Q: How does a small helical binder grip a site made mostly of strands and loops, where oily and aromatic side chains lie among charged ones? The target is a lipocalin-like domain-containing protein from a Marinimicrobia bacterium, and the binder has 81 residues.

Target: MKLFTILFTLMMMSCTISNESVINGAWQYVSGNYKSDDSTTNITSDDVKSIKIYSNNHYSLITQFVSSDNFFAHSGLFNLDGESYTESFKIHKNTEKIGKSETFRYELNNNQLIISNDYMREVWEKIEE

Starting binder: MTPAEKAEALVRAARVLQAEVYRTGDPELEKGLLMALKALAREFPETFREVAGEIRELWKDRPEEAEKLLHGAKVEAIPER

Here is the predicted structure of the unmutated complex.
């Protein structure tokens, strides 16, 4: 009984680590692949500098283009549900997006976040401690 | 303005600016060229490819500069999500 209870408790404790806990923090853009009708654009950190921060069900994003003076930013709520990652826009450069949301598939571990749908795949990397 | 009229206006601007940027290297004109190319890439991708071909031909003696400009336009044309 005692050994089984301790072993079962340890197993249950390891199952309490959540993706919401892992995603919290700051992430830097590594690369993206973006498809349109008959073209593909590959973007890296040589093209853009972007940081995304997650905290308390909120996210904030800012992106700077390396080759120009242009920026964009947006922020709002995020949600993880199974394999689905949703951003709900509260502040956005494109004001028609405010009040809307966008859902992607995601893969997450301690170091890497991949966000994708049918036309794009982005790789983000955790900015350490 | 109709979509066709917008595309035509952007093409005319890009054609004038690509020649002037090639001739002068003026960074302010290059910013204007980039803006026109970005709009074409985002809204009129077939037209963008046509203009991109014209730039590659005009700038054929500096192909790396042409590709850097065209890549920059495509990068900035990606919708902000």
């Amino acid at each position: 009984m005692k050994l089984f209870t301790i072993l079962f408790t340890l197993m249950m404790m390891s199952c309490t680590i959540s993706n919401e806990s892992v995603i919290n923090g700051a992430w830097q853009y590594v690369s993206g692949n973006y498809k349109s009708d008959d073209s593909t654009t590959n973007i890296t950190s040589d093209d853009v500098k972007s940081i995304k921060i997650y905290s308390n069900n909120h996210y904030s994003l800012i992106t700077q283009f390396v080759s120009s003076d242009n920026f964009f930013a947006h922020s709002g709520l995020f949600n993880l549900d199974g394999e689905s990652y949703t951003e709900s826009f509260k502040i956005h450069k494109n004001t028609e997006k405010i009040g809307k949301s966008e859902t992607f598939r995601y893969e997450l571990n301690n170091n890497q976040l991949i966000i994708s749908n049918d036309y794009m795949r982005e790789v983000w990397e955790k900015i350490e401690e | 303005m109709t979509p066709a009229e917008k595309a035509e206006a952007l093409v005319r601007a890009a054609r004038v600016l690509q020649a002037e940027v090639y001739r002068t290297g003026d960074p302010e004109l290059e910013k204007g060229l980039l803006m026109a190319l970005k709009a074409l890439a985002r809204e009129f991708p077939e037209t963008f490819r046509e203009v991109a071909g014209e730039i590659r031909e005009l700038w054929k003696d500096r192909p790396e500069e042409a590709e850097k400009l065209l890549h920059g336009a495509k990068v900035e044309a990606i919708p902000e999500r």

A: It has to cover greasy surface while giving nearby polar groups suitable partners. All structures and binding effects here come from computation, not from measurement. Each step is compared with the parent, the best design up to that point.

Q: How does binding shift, if at all, with E76Y in the binder's fourth helix?

A: It is predicted to shift sharply downward. E76 rests against target F65 and hydrogen-bonds to S68 and N70, while the variant has no reliable placement. A bulky ring probably cannot reproduce that polar fit.

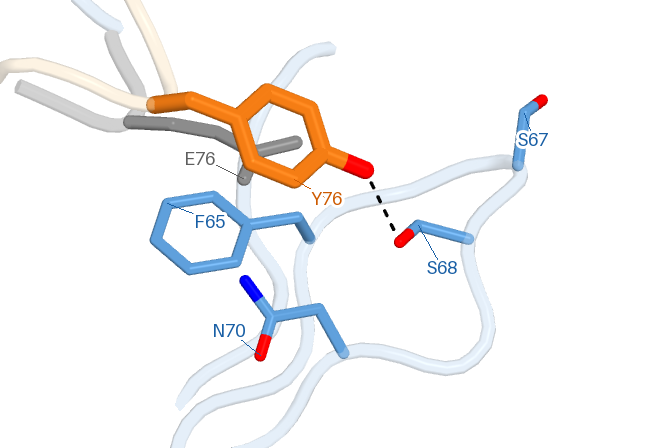
E76Y near target F65, S68 and N70, with the old side chain gray, the new one orange and target residues blue. In every panel, a dashed line is a polar contact in that particular model; the text goes by what most predictions agree on, which may be fewer bonds.

Q: Any binding benefit from E80Q, in the binder's tail loop?

A: No predicted benefit, no harm. Glutamine keeps the contact with target F72 but gives up the salt bridge to K93, so that charge pair seems dispensable in this parent.

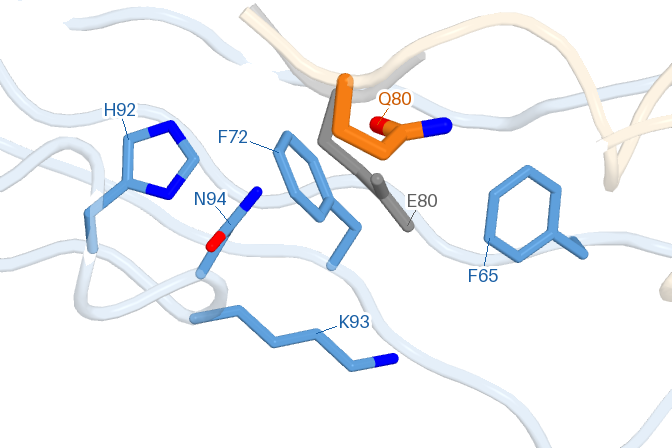
E80Q near target F72 and K93.

Q: Is the K74S and I78Y variant, changed twice in helix four, a tighter or a looser binder?

A: Looser, in the prediction. K74 only grazes target T40 and T41, and I78 lies against Y34. The variant finds no convincing pose. Tyrosine may crowd that spot, but neither mutation can be blamed separately.

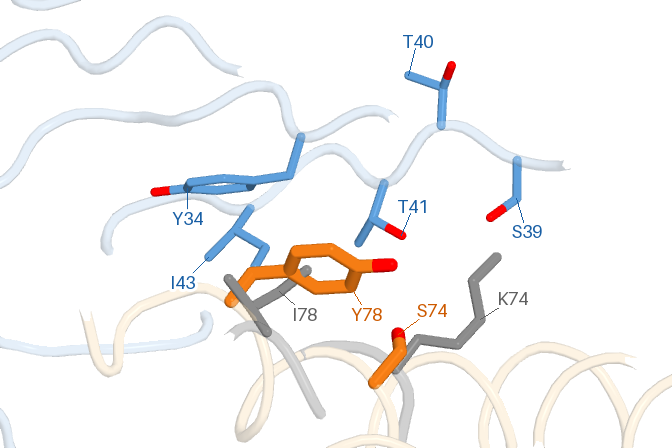
K74S and I78Y near target Y34, T40 and T41.

Q: Do H71G and E76D, both in helix four, give the target a stronger partner?

A: No, a much weaker one is predicted, with no dependable pose. Glycine removes the side chain that hydrogen-bonds to target D47, and aspartate may be too short to reach S68 and N70. Either could be responsible.

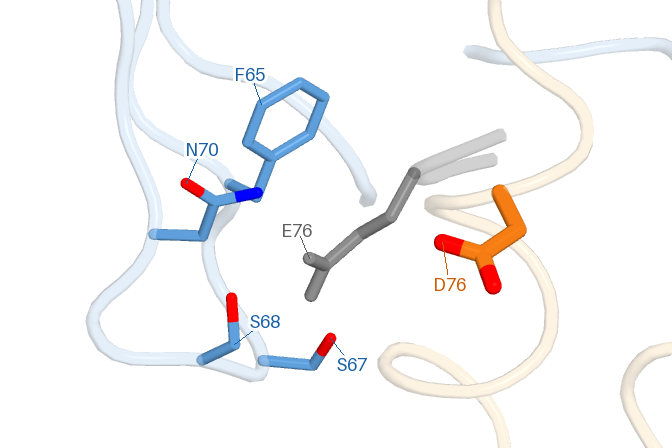
E76D near target F65, S68 and N70.

Q: If H71F and E76V were the only differences from the parent, would binding remain the same?

A: No, it is expected to fall steeply, and the placement becomes uncertain. Neither new side chain can form the parent's hydrogen bonds to target D47, S68 and N70.

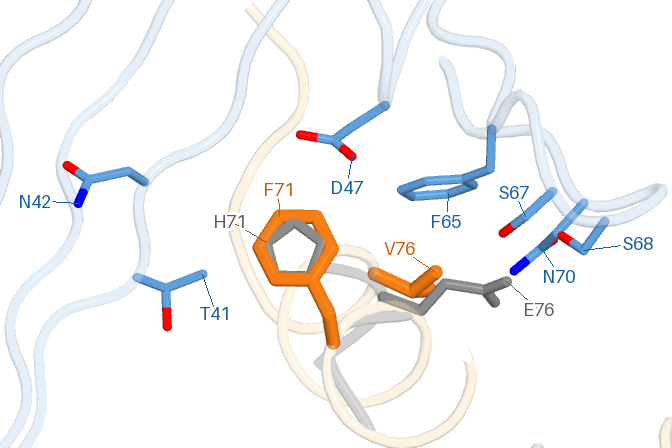
H71F and E76V, laid onto the earlier pose, near target D47, F65, S68 and N70.

Q: How does binding shift with E76V alone?

A: Far downward in the prediction, again without a settled pose. This mutation suffices for a large loss. Valine is oily enough for target F65, so glutamate's reach and its bonds to S68 and N70 probably matter more.

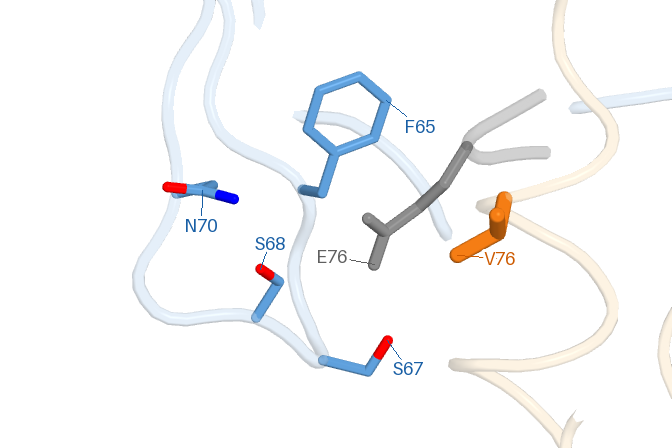
E76V near target F65, S68 and N70.

Q: Any benefit from R81E, at the end of the binder's tail?

A: None. It is a large predicted liability. R81 forms salt bridges with target E87 and E122 and lies against F104, though it also sits near the like charge of K52. The variant has no trustworthy pose, plausibly because an acid repels those glutamates.

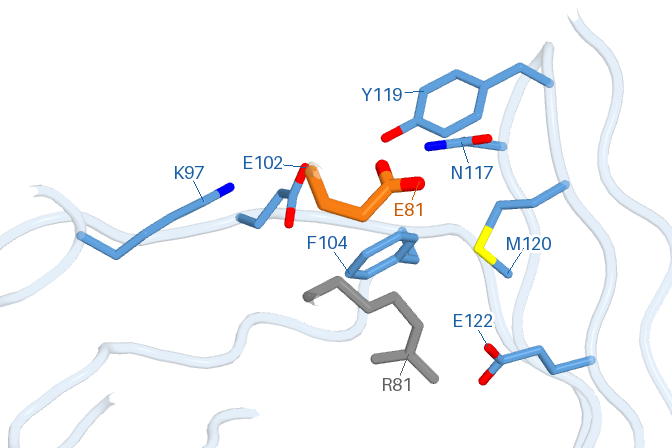
R81E, laid onto the earlier pose, near target F104 and E122.

Q: With K38Y in helix two and V75Q in helix four, is the binder tighter or looser?

A: Much looser, as modelled, with no clear placement. K38 merely brushes target N70, whereas V75 nestles against I43, D47 and F65. A polar amide in that largely oily patch is the likelier cause, though it is not isolated.

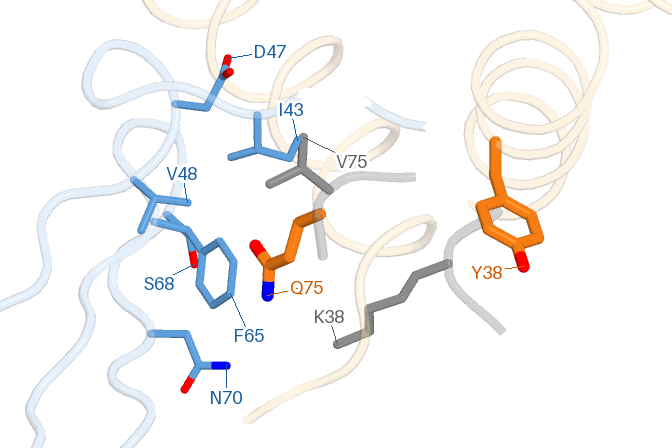
K38Y and V75Q near target I43, D47, F65 and N70.

Q: Does H71D give the target a stronger partner?

A: No, a far weaker one is computed, and no reliable pose emerges. Histidine hydrogen-bonds to target D47. Aspartate would set one negative charge against another, which likely explains the loss.

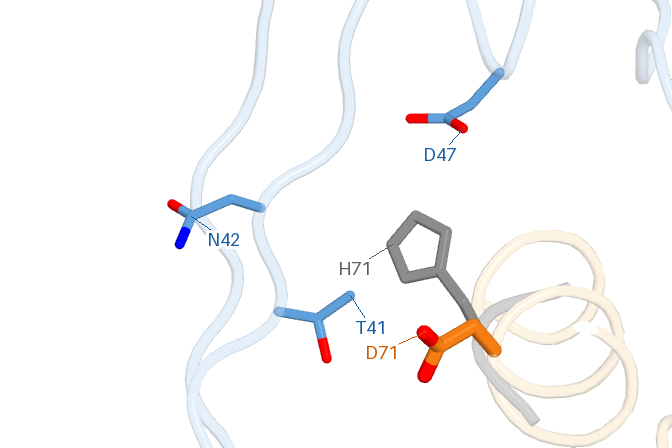
H71D near target T41, N42 and D47.

Q: If E80L were the only difference, would binding remain the same?

A: No, it is predicted to increase, and this variant becomes the parent. Position 80 leaves target F72 and K93 to lie against Y29, with a backbone hydrogen bond to H74. Binder P79 now covers F72. Binder R81 swaps its salt bridge to target E87 for one to E102, and its like-charge approach to K52 gives way to a backbone hydrogen bond. The gain may come from this whole rearrangement of the tail.

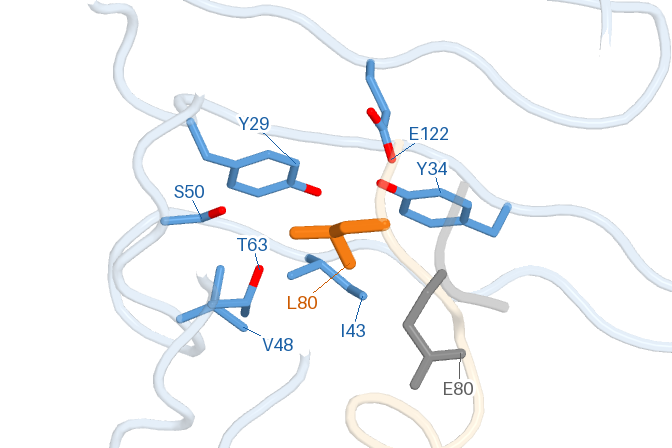
E80L, with the old binder laid onto the new pose, near target Y29, Y34 and I43.

Q: How does binding shift with I78T and P79L, at the end of helix four?

A: Upward in the prediction, so both are carried forward. Threonine keeps isoleucine's contacts with target Y34 and I43 but drops T41. Where proline touched F72, leucine reaches Y34, I43, V48 and F65. The pose moves, and binder L80 leaves target Y29 and H74 for F65 and F72. Fuller coverage of the oily patch is a plausible reason, though the two mutations are not separated.

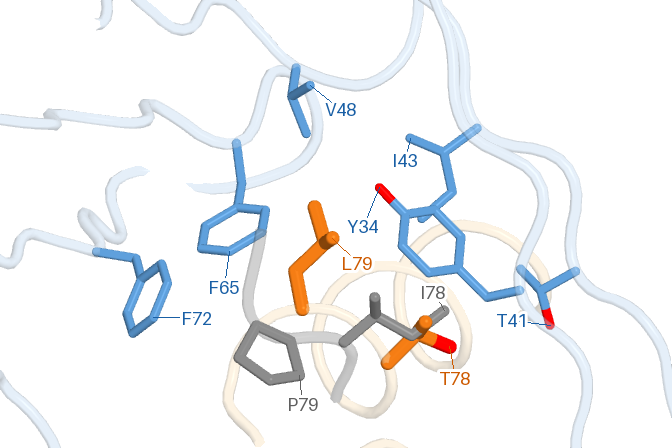
I78T and P79L near target Y34, I43, V48 and F65.

Q: Any benefit from L80E, which restores the starting residue?

A: Yes, a predicted benefit, and this is the new parent. Glutamate keeps leucine's contacts with target F65 and F72, adds a hydrogen bond to N70 and turns a simple touch on K93 into a salt bridge. With T78 and L79 present, it seems placed to use both its carbon stem and its charged tip. The preferred residue here depends on its neighbours.

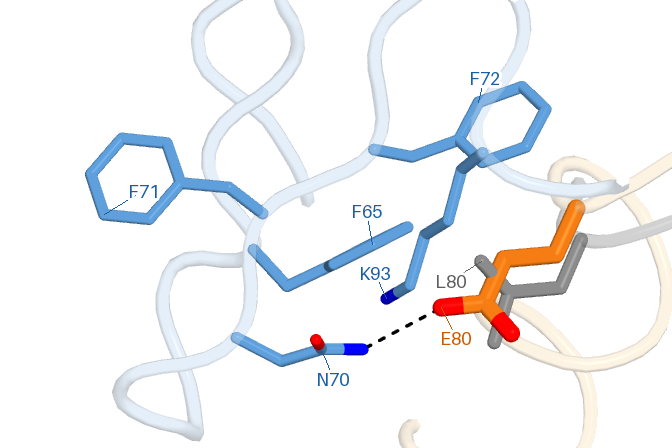
L80E near target F65, N70, F72 and K93.

Q: Is the K31R and L34P variant, changed in helix two, tighter or looser?

A: Looser, by prediction. Arginine retains lysine's salt bridge to target D69 and also leans on that residue, while proline loses leucine's faint contact with S68. Proline may disrupt the helix, but its effect is not isolated.

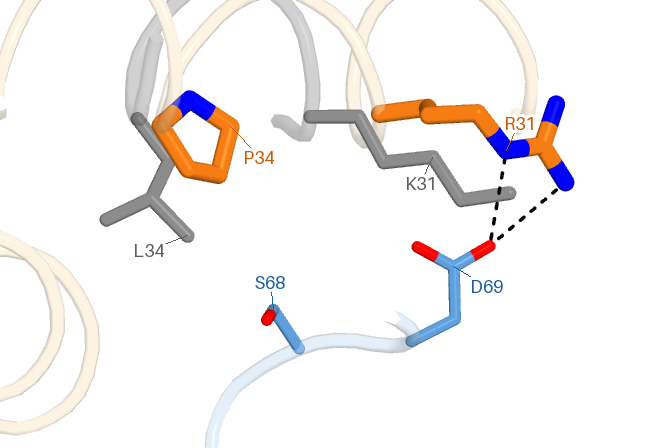
K31R and L34P near target S68 and D69.

Q: Does E30R, also in helix two, give the target a stronger partner?

A: No, an equivalent one is expected, so the parent stays. Glutamate has no lasting contact, and arginine hydrogen-bonds to the backbone of target S67. Binder R81 also gains bonds to target H92 and E122. Extra contacts need not improve a design.

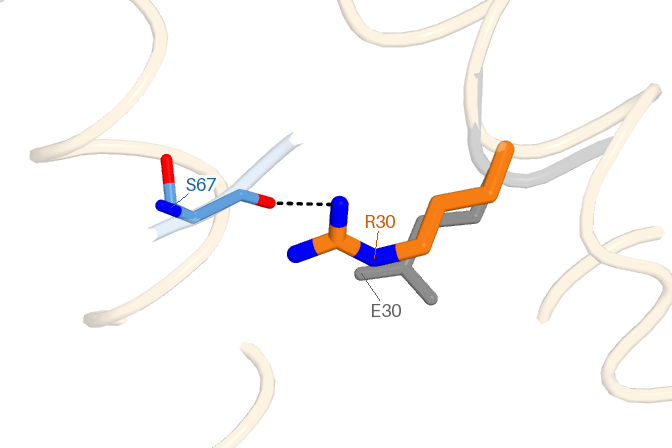
E30R near target S67.

Q: If A19E in helix one were the only difference, would binding remain the same?

A: Yes, it is predicted to stay about the same. Neither residue holds a contact with the target, so the added charge apparently has little to act on.

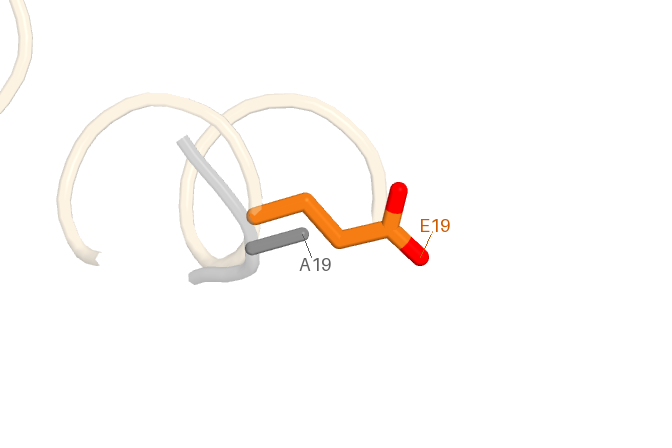
A19E, with no target residue close enough to draw.

Q: How does binding shift with G53A in helix three?

A: It doesn't appreciably shift in the prediction. Alanine generally suits a helix better than glycine, but neither engages the target here.

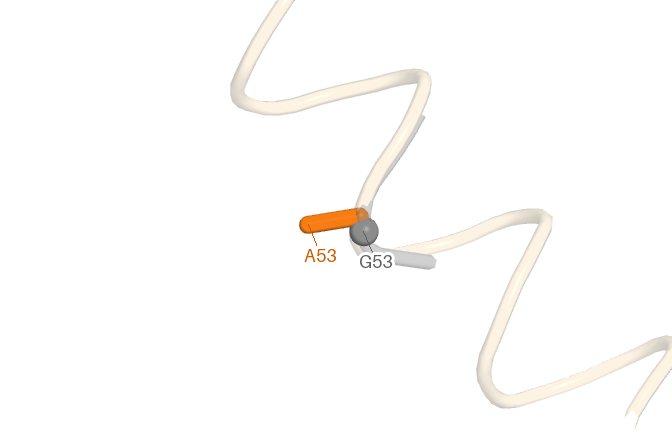
G53A, with no target residue close enough to draw.

Q: Any benefit from Q18M in helix one?

A: Neither benefit nor harm is predicted. Both side chains stay clear of the target. Binder R81 picks up a backbone hydrogen bond to target H92, to no evident effect.

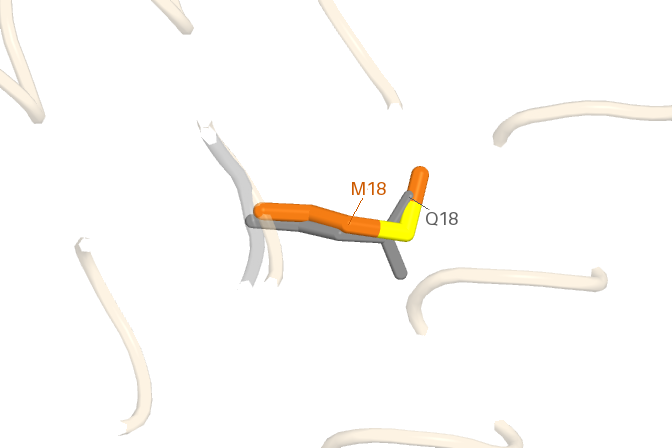
Q18M, with no target residue close enough to draw.

Q: With L29Y in helix two and T78I in helix four, is the binder tighter or looser?

A: Neither; predicted affinity roughly matches the parent's. Position 29 makes no stable target contact with either residue. Isoleucine adds target T41 to threonine's contacts with Y34 and I43, and binder R81 gains bonds to target H92 and E122, all without apparent reward.

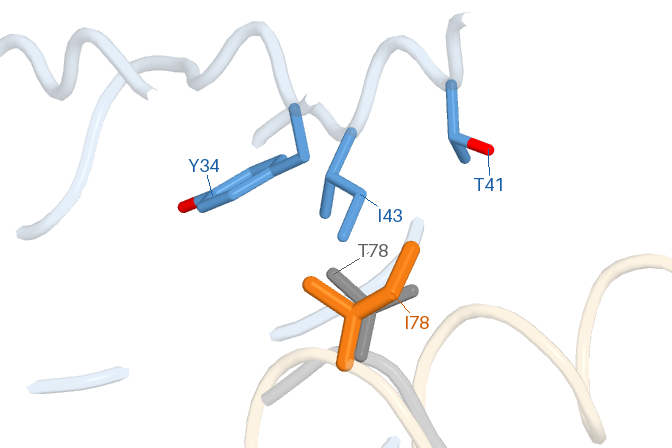
T78I near target Y34, T41 and I43.

Q: Does T47V in helix three, together with T78I, give the target a stronger partner?

A: No, an equivalent one is computed. Binder position 47 stays out of the interface. Isoleucine again reaches target T41, binder K74 hydrogen-bonds to that same residue, and binder R81 bonds to target H92. Position 78 seems to accept either residue, which suggests that P79L drove the earlier gain.

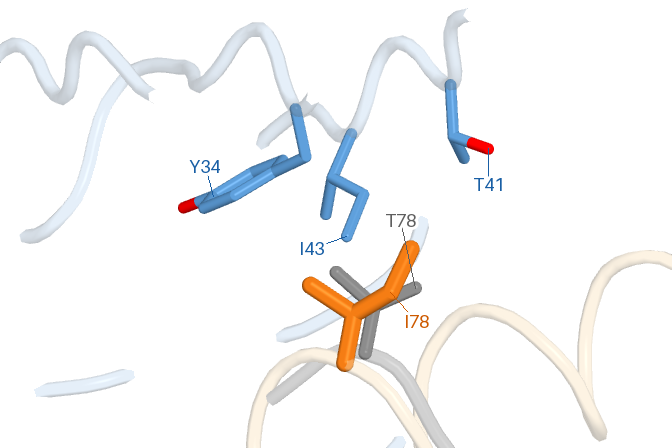
T78I near target Y34, T41 and I43.

Q: Which design comes out best overall?

A: The parent formed by L80E. Because position 80 returns to glutamate, it differs from the start only by I78T and P79L. Its predicted binding is far better, and its modelled interface is confident.

Final binder: MTPAEKAEALVRAARVLQAEVYRTGDPELEKGLLMALKALAREFPETFREVAGEIRELWKDRPEEAEKLLHGAKVEATLER

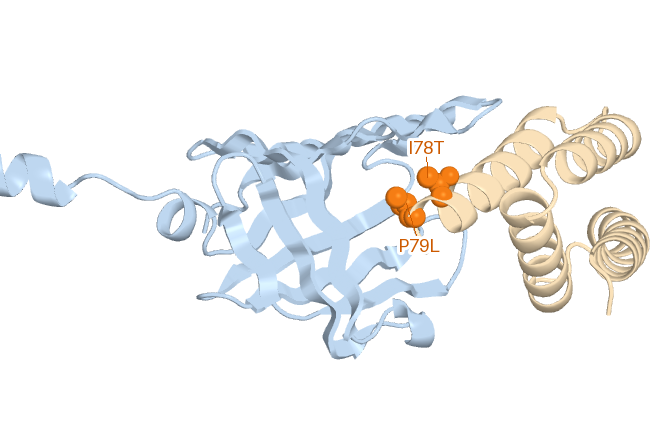
The final complex, with the target pale blue, the binder pale orange and side chains that differ from the start as orange spheres.

Q: What does this target want from a binder?

A: The predictions favor an oily centre with specific polar partners around it, supplied mainly by helix four and the tail. Binder V75 and L79 cover the patch formed by target Y34, I43, V48 and F65, with threonine or isoleucine alongside at 78. Binder H71 provides a hydrogen bond to target D47, and E76 needs both length and a polar tip for S68 and N70. Alongside T78 and L79, glutamate is favored over leucine at 80, where it lies on target F65 and F72 and bonds to N70 and K93. From helix two, binder K31 pairs with target D69.

The predictions disfavor an acid at binder position 71 and valine or tyrosine at 76. An acid at 81 is also costly in the starting design, although R81 is not among the best design's main contacts. A polar residue at 75, a large ring at 78 and proline in helix two are suspect, but each appears only alongside another mutation. The mutations away from the interface offer no predicted gain.